Mutating a minibinder against a DUF218 domain-containing protein

The target is a DUF218 domain-containing protein from Bacteroidota.

Target sequence: MNNIILVLGAPNDAQGNLTTMAQDRLNCAFNLHLANPGFKILCTGGFGAHFNITEKPHYFYAYQFLMERGVPEQALEEGILSTNTITDFQLVKELVWQKKPDLLIVITSDFHMERAQILYSRYLNYPKVMFVPAISSLAKEDITRLIEHESRAKEILRKDIHMP

Starting binder sequence: MELYEKINEKFSKLFKRLKGMTKEEARKALFRVAENILEEAEKEDEDEMPLSVALVLLQQASQIILKKKDD

Modelled complex:
Amino acid sequence: MNNIILVLGAPNDAQGNLTTMAQDRLNCAFNLHLANPGFKILCTGGFGAHFNITEKPHYFYAYQFLMERGVPEQALEEGILSTNTITDFQLVKELVWQKKPDLLIVITSDFHMERAQILYSRYLNYPKVMFVPAISSLAKEDITRLIEHESRAKEILRKDIHMP
Amino acid sequence: MELYEKINEKFSKLFKRLKGMTKEEARKALFRVAENILEEAEKEDEDEMPLSVALVLLQQASQIILKKKDD
Repeated sequence: MNNIILVLGAPNDAQGNLTTMAQDRLNCAFNLHLANPGFKILCTGGFGAHFNITEKPHYFYAYQFLMERGVPEQALEEGILSTNTITDFQLVKELVWQKKPDLLIVITSDFHMERAQILYSRYLNYPKVMFVPAISSLAKEDITRLIEHESRAKEILRKDIHMP
Repeated sequence: MELYEKINEKFSKLFKRLKGMTKEEARKALFRVAENILEEAEKEDEDEMPLSVALVLLQQASQIILKKKDD
């Protein structure tokens, strides 16, 4: 059995502290792993000016978070040095299609899920997939701003099919 | 349609609707999703993996419901 929980990266601050958004996604992945200890966890997230400006990739902090909560290192795949959602799926595609998991679980924030699914179908498109939204615990003001950002990004995506 | 696809579809629809529901409506809606998933699983050779993922989805939906105020 080769099953993978793919967790899309979210920002960390300049000290490497995970944002609430990142922690909500990772807590969702942690709970799924507790229910399915044989699942491997694959976190994405490298570097970017609005994402992670530290000397370590975002997935390093994500894996620290999971190991601190008891996820064994052997359950963690080598992280993906992506910079956005498109590269999340582009860089994971070869790994997933080579491993041919019985089920791929994709975790991202509830507000991001629609855009993530569009990009998934364009750039990864592995057929045995389930999408698990991480329910956001962010403040109302932050959620509103993120929903507006997602709306603009989805509008651009609908007008431009091939935008790497 | 495979069981994992049916689970994925039912929960996607549920999550879109939950924010507009009262706590009582949301509880009933979640219960009906769970019943439908069990019925679909009984029609097929059971695939334990999609059902274990469904349990996590139930947990996520329950967290939303528990935060709602009673009317």

Every structure and binding outcome described here is a computational prediction, not a measurement.

The Gln59Glu substitution is predicted to be neutral with respect to affinity for the target. Gln59, in the binder's third helix, only grazes the target's Asn31, and glutamate makes no lasting contact, so there seems little to lose here. The starting design remains the parent, on which the next variant is built.

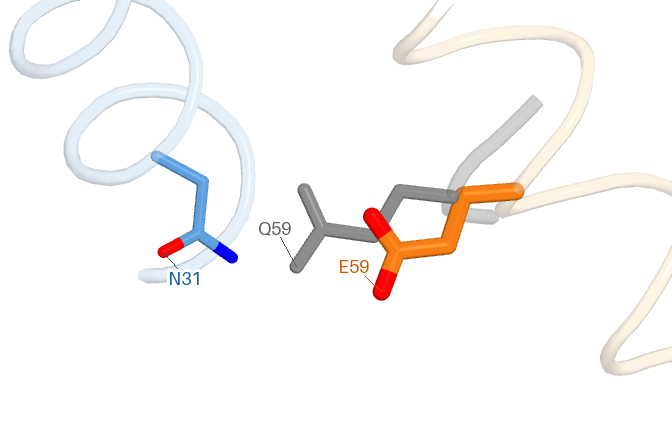
Gln59Glu beside the target's Asn31, with the old side chain in gray, the new one in orange and target residues in blue. Each close-up shows one of several predicted models, with close polar atoms joined by dashes; the text counts only contacts that most of the models share.

Against the parent, Tyr4Phe likely loses on binding. Tyr4, in the binder's first helix, rests against the target's Leu103, Lys128, Val129 and Met130. Phenylalanine keeps the ring and drops the hydroxyl, and the variant cannot be placed reliably on the target. The original contacts do not explain why so small a change matters. Tyr4 stays.

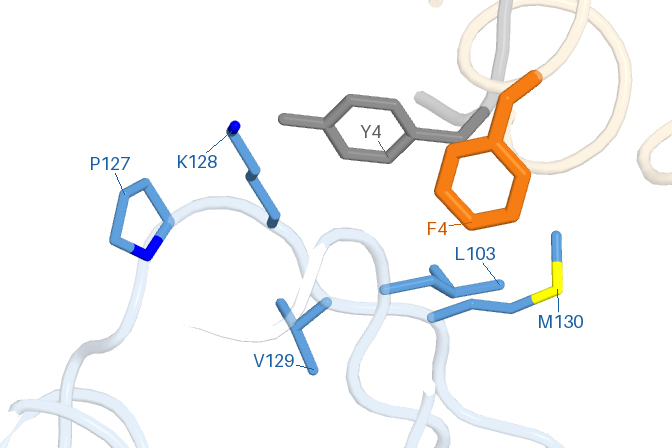
Tyr4Phe with the target's Leu103, Pro127, Lys128, Val129 and Met130.

In terms of binding, Gln60Leu presumably leaves the binder on par with the parent. Gln60, in the third helix, hydrogen bonds to the backbone of the target's Pro133 and touches Ile135. Leucine cannot form that bond and leans on the target's Val132 instead. The binder shifts, its Asn8 gaining a hydrogen bond to the target's Val129 backbone while its Tyr4, Met49 and Val53 give up some packing. Gains and losses may cancel, and the mutation is not kept.

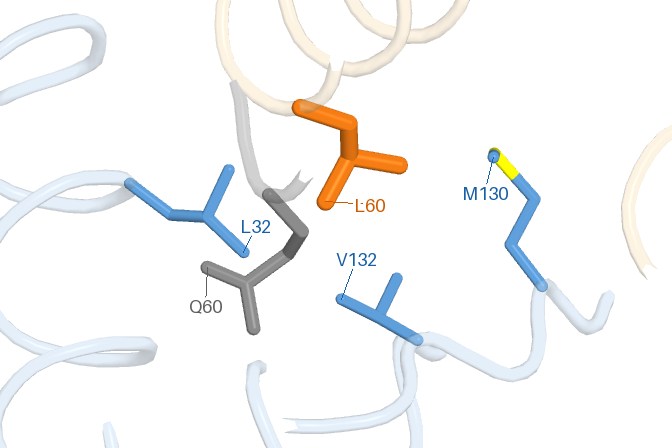
Gln60Leu near the target's Leu32, Met130 and Val132, with the old binder laid onto the new pose.

With Leu57Tyr, the binder's predicted affinity slips. Leu57, in the third helix, sits against Val132 on a strand of the target. The tyrosine variant has no dependable binding pose, perhaps because a large, rigid ring fits poorly where leucine meets valine.

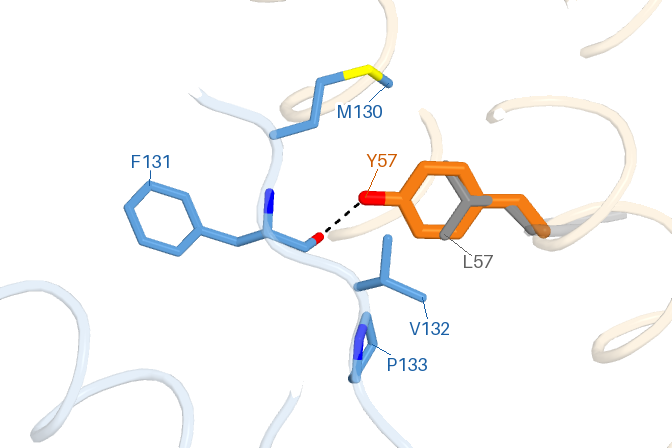
Tyr57 replacing leucine beside the target's Met130, Phe131, Val132 and Pro133.

The Leu57Asp substitution sharply reduces predicted affinity. Again the complex cannot be modelled with confidence. Aspartate would put a charge against the target's nonpolar Val132, and shielding a charge from water without a partner is costly. Both replacements suggest a need for a hydrophobic side chain of moderate size, and Leu57 stays.

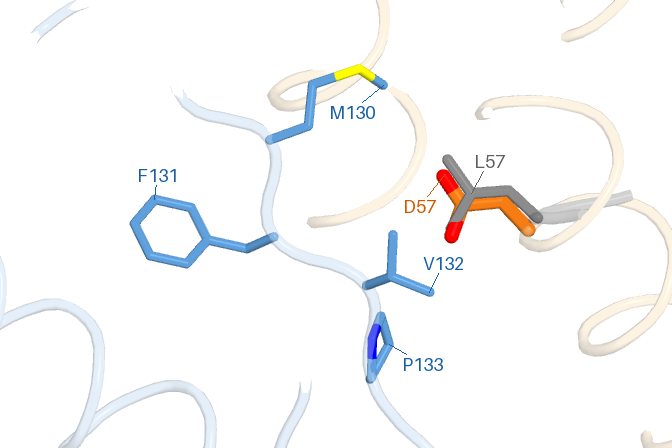
Leu57Asp beside the target's Met130, Phe131, Val132 and Pro133.

Met49Leu likely ties with the parent on binding. Met49, in the third helix, contacts the target's Asn3, Phe39 and Leu103. The shorter leucine lets go of Asn3 but keeps both hydrophobic partners, which are probably the ones that matter. Met49 is retained.

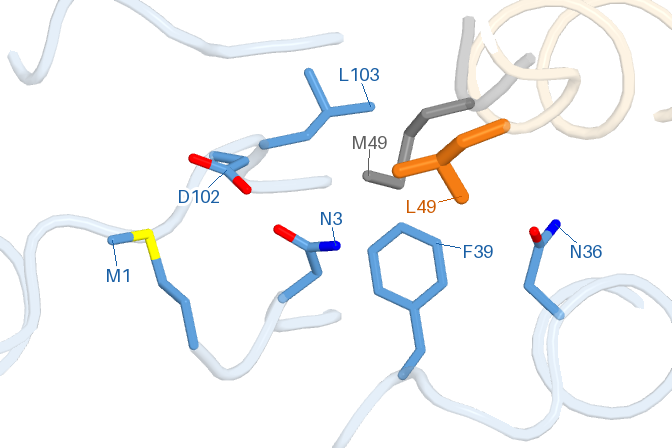
Met49Leu among the target's Met1, Asn3, Asn36, Phe39, Asp102 and Leu103.

Gln59Ser presumably makes the binder no better or worse at binding than the parent. Serine gives up glutamine's faint contact with the target's Asn31 and finds no other. Since both an acidic and a small polar replacement are tolerated, position 59 appears peripheral. The parent is unchanged.

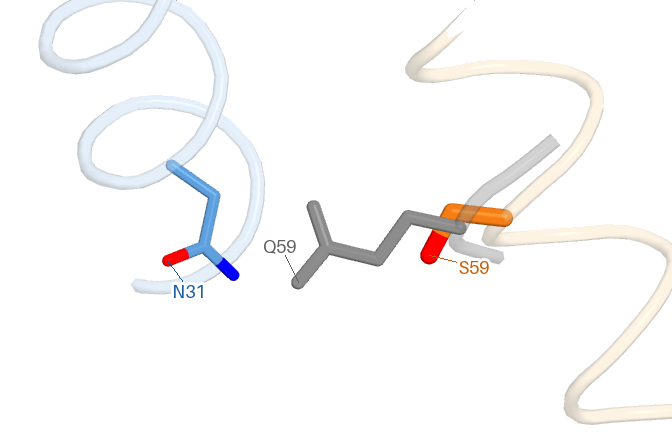
Gln59Ser near the target's Asn31.

When Ser52Glu/Val53Ile is made, modelled affinity falls. In the parent's third helix, Ser52 hydrogen bonds to the target's Asn36, and Val53 nestles against the target's Leu32, Ile105 and Met130. The variant yields no trustworthy pose. Both replacements are larger and could crowd the interface, but neither can be blamed individually. The pair is dropped.

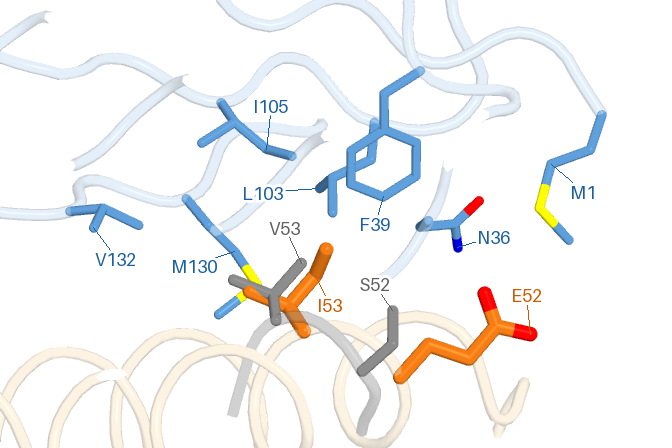
Ser52Glu/Val53Ile with the target's Asn36, Phe39, Leu103, Ile105, Met130 and Val132.

The Asn8Thr/Val56Thr substitutions are expected to reduce affinity. Asn8, in the first helix, hydrogen bonds to the backbone of the target's Phe131, while Val56, in the third, touches the target's Leu32. The variant's placement is uncertain. Threonine may be too short to reach the backbone from position 8, or too polar for the leucine at position 56; the pair cannot distinguish these explanations. Neither mutation is kept.

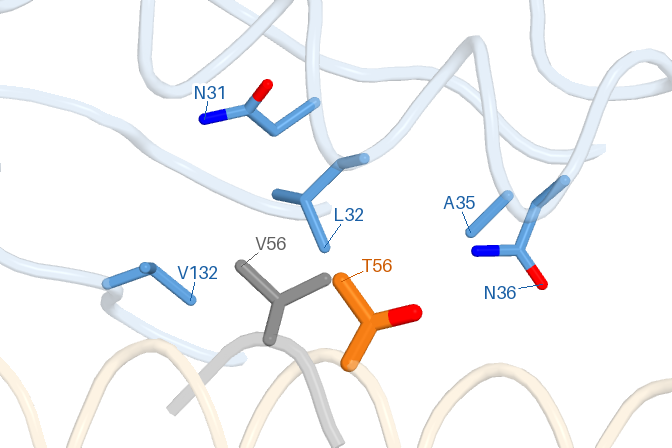
Val56Thr near the target's Asn31, Leu32, Ala35, Asn36 and Val132.

Against the parent, Tyr4His/Gln60Arg likely loses on binding. The mutations alter both the ring lying against the target's Lys128 and Met130 and the amide bonded to its Pro133 backbone. No convincing pose emerges, so the contacts cannot show which change is responsible. The parent stands.

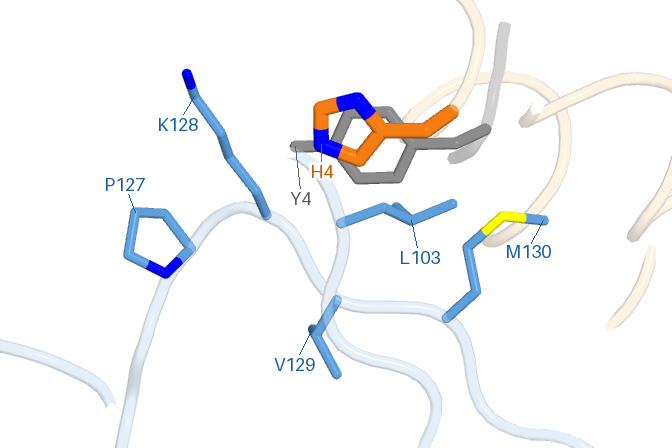
Tyr4His with the target's Leu103, Pro127, Lys128, Val129 and Met130.

For binding, Tyr4Phe/Val53Ala presumably puts the binder level with the parent. Phe4 keeps the target's Leu103, Lys128 and Met130 but loses Val129, while Ala53 keeps Met130 and trades Leu32 and Ile105 for Leu103. The pose moves, bringing the binder's Val56 onto the target's Phe39 and Ile105 and taking its Leu57 off Val132. Tyr4Phe alone is unfavorable, so the smaller residue at 53 may permit a compensating fit. The pair is not adopted.

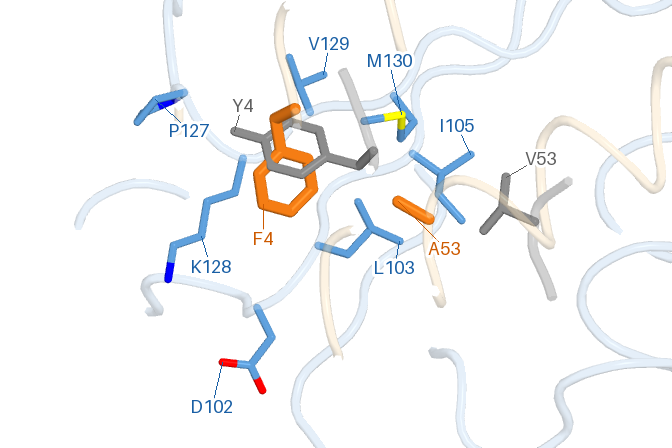
Tyr4Phe/Val53Ala with the target's Leu103, Ile105, Pro127, Lys128, Val129 and Met130.

With Val56Phe, predicted affinity climbs steeply. Valine reaches only the target's Leu32, whereas phenylalanine spans Cys28, Asn31 and Leu32 on a target helix and Val132 on a strand. The ring probably fills a largely nonpolar space that valine leaves open. Elsewhere, the binder's Tyr4 gains contact with the target's Pro127, and its Asn8 adds a hydrogen bond to the Val129 backbone, while some packing against the target's Leu103 and Ile135 is lost. This variant becomes the parent.

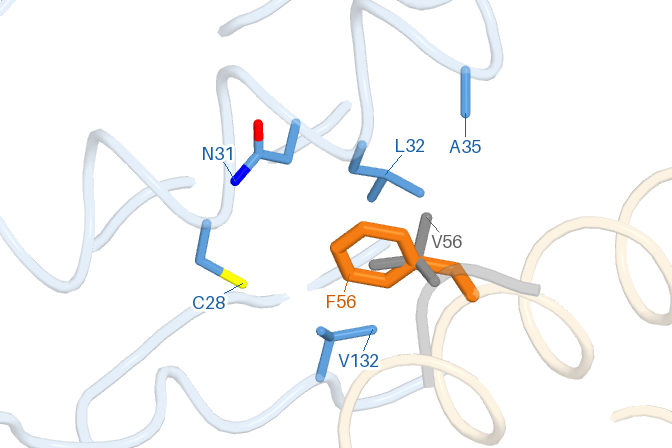
Val56Phe with the target's Cys28, Asn31, Leu32, Ala35 and Val132.

The Tyr4His/Pro50Ala substitutions enhance predicted affinity. Like tyrosine in the current parent, His4 hydrogen bonds to the backbone of the target's Pro127 and lies against Lys128 and Met130, though it no longer packs against Pro127. Ala50, in the third helix, just brushes the target's Leu103 and Met130, as proline does. These contacts do not explain the gain, and neither mutation can be credited alone. Both are carried into the new parent.

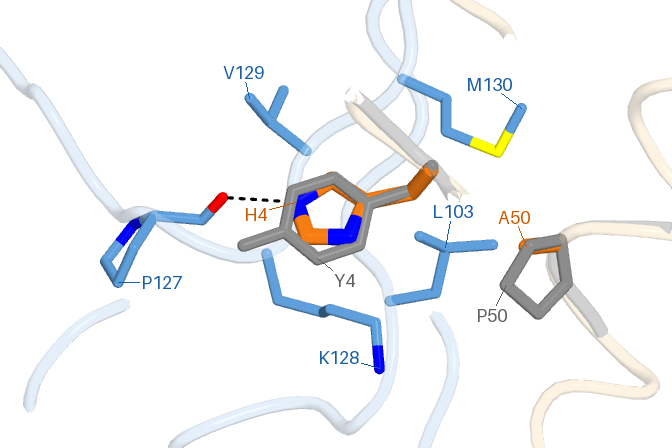
Tyr4His/Pro50Ala with the target's Leu103, Pro127, Lys128, Val129 and Met130.

Against this parent, Ser12Met likely ties on binding. Ser12, in the first helix, has no stable target contact, while methionine reaches the target's Phe131 and Pro133. The binder's Asn8 also settles against Phe131 but loses its hydrogen bond to the target's Val129, which may offset the added packing. Ser12 stays.

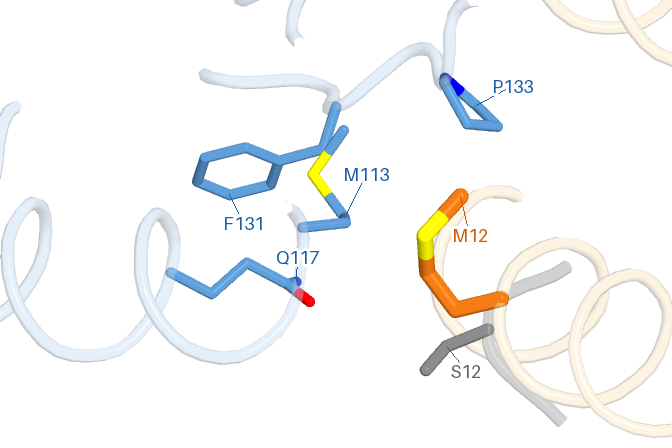
Ser12Met near the target's Met113, Gln117, Phe131 and Pro133.

In terms of binding, Phe56Ile presumably makes the binder far inferior to the parent. Isoleucine holds only the target's Leu32, as valine did, and loses Cys28, Asn31 and Val132. The binder's Gln60 regains the target's Ile135, apparently to little effect. Hydrophobicity alone seems insufficient at 56 without the reach of a ring.

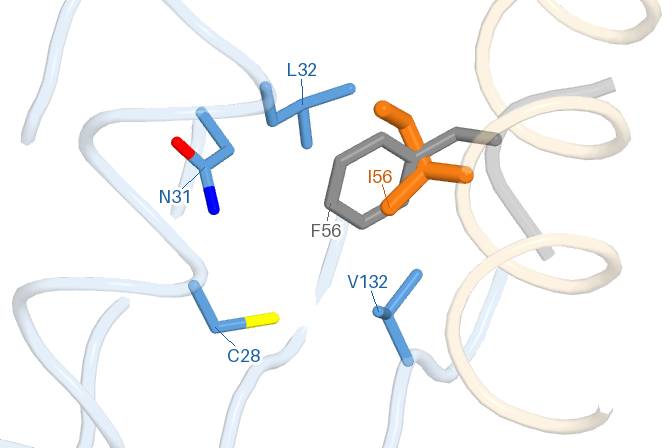
Phe56Ile with the target's Cys28, Asn31, Leu32 and Val132.

Where Phe56Tyr is made, computed affinity slips. Tyrosine touches the same target residues, Cys28, Asn31, Leu32 and Val132, so the contacts do not account for the decline. Its hydroxyl may be poorly accommodated in these mostly nonpolar surroundings. Phe56 is retained.

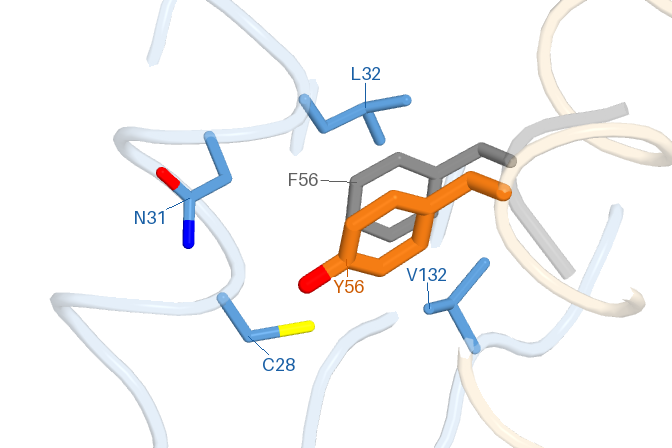
Phe56Tyr with the target's Cys28, Asn31, Leu32 and Val132.

The Leu57Gly substitution is predicted to reduce affinity. With no side chain, position 57 loses the target's Val132, although the binder's Gln60 picks up Ile135. Glycine probably leaves a gap and may also loosen the helix. Leucine, now preferred over larger, charged and smaller alternatives, stays.

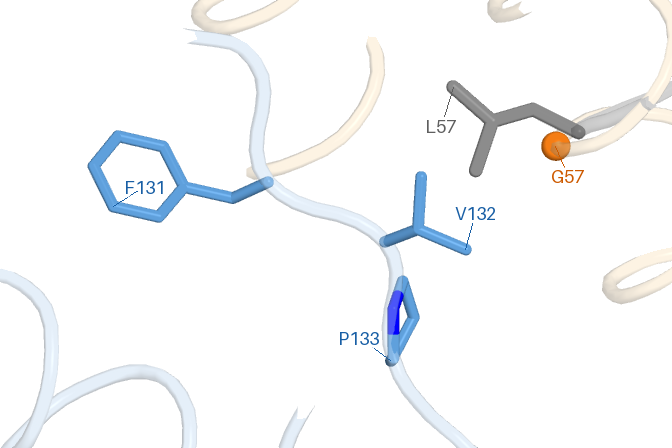
Leu57Gly beside the target's Phe131, Val132 and Pro133.

Against the parent, Asp47Lys/Ile64Phe likely loses on binding. Asp47, in a binder loop, forms a salt bridge with the target's Lys128, which lysine cannot do. Phe64, in the third helix, touches the target's Ile135 just as isoleucine does, and a new salt bridge joins the binder's Lys19 to the target's Asp110. Repulsion from Lys128 or the extra bulk at 64 could explain the loss. Neither mutation is kept.

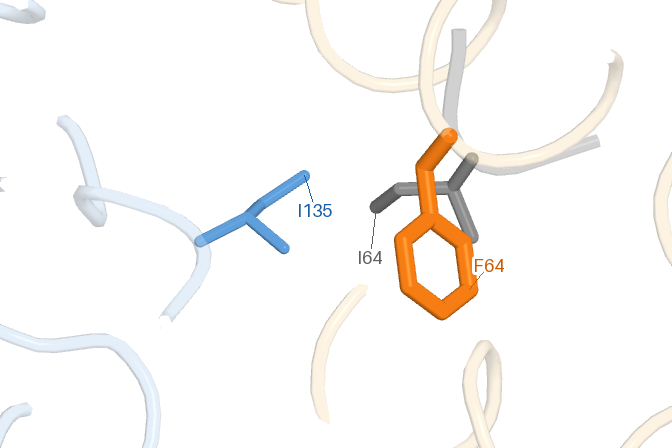
Ile64Phe beside the target's Ile135.

Asp47Glu/Ser52Ala presumably leaves binding on par with the parent. Glu47 keeps the negative charge but not the salt bridge to the target's Lys128, and Ala52 merely skims the target's Asn36 where serine forms a hydrogen bond. Neither polar interaction seems essential, so the broken bridge alone probably does not explain the previous variant. The parent is unchanged.

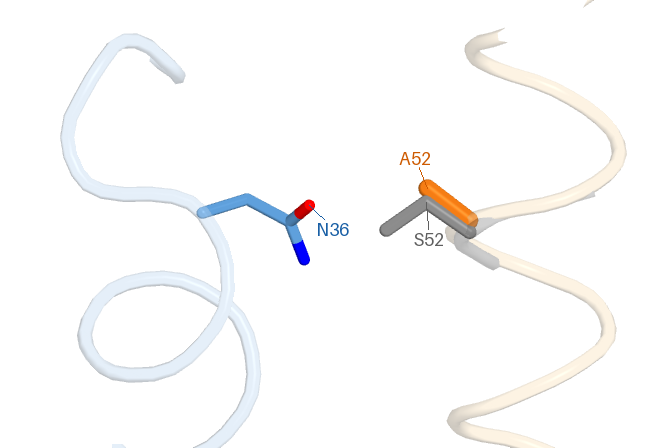
Ser52Ala beside the target's Asn36.

The best design overall is Tyr4His/Pro50Ala/Val56Phe, which has a confidently modelled interface and is predicted to bind far better than the starting binder.

Final binder sequence: MELHEKINEKFSKLFKRLKGMTKEEARKALFRVAENILEEAEKEDEDEMALSVALFLLQQASQIILKKKDD

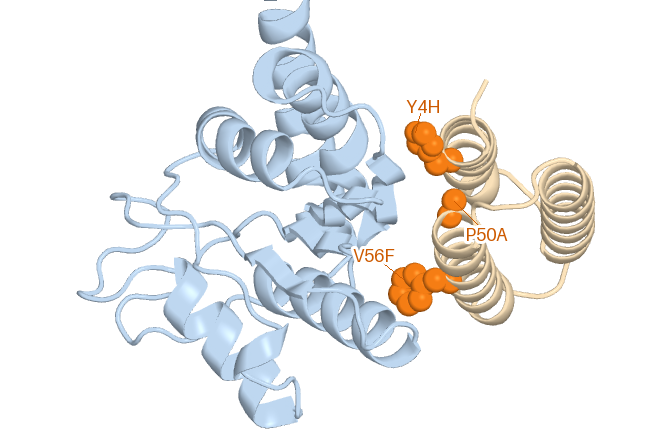
The final complex, with the target in pale blue, the binder in pale orange and side chains that differ from the start as orange spheres.

The predictions favor a hydrophobic center on the binder's third helix. Position 56 does best with phenylalanine, bridging the target's Cys28, Asn31, Leu32 and Val132; valine and isoleucine appear too short and tyrosine too polar. Position 57 favors leucine against the target's Val132, with tyrosine, glycine and especially aspartate to be avoided. Around this center, the binder's Val53 meets the target's Ile105 and Met130, Met49 meets Phe39, and Ile64 meets Ile135. Leucine also serves at 49, whereas enlarging 52 and 53 together is disfavored.

The favored design also follows the target's backbone with side chains that can hydrogen bond: the binder's His4 to Pro127, Asn8 to Val129 and Phe131, and Gln60 to Pro133, though leucine is tolerated at 60. His4 is supported only in combination with Ala50, in a binder that already has Phe56. The binder's Ile7 and Phe15 add nonpolar packing on the target's Met130 and Pro133, but are never varied. The changes tried at binder positions 12 and 59 make little predicted difference, and the polar contacts of Asp47 and Ser52 appear dispensable, although lysine at 47 together with phenylalanine at 64 is best avoided.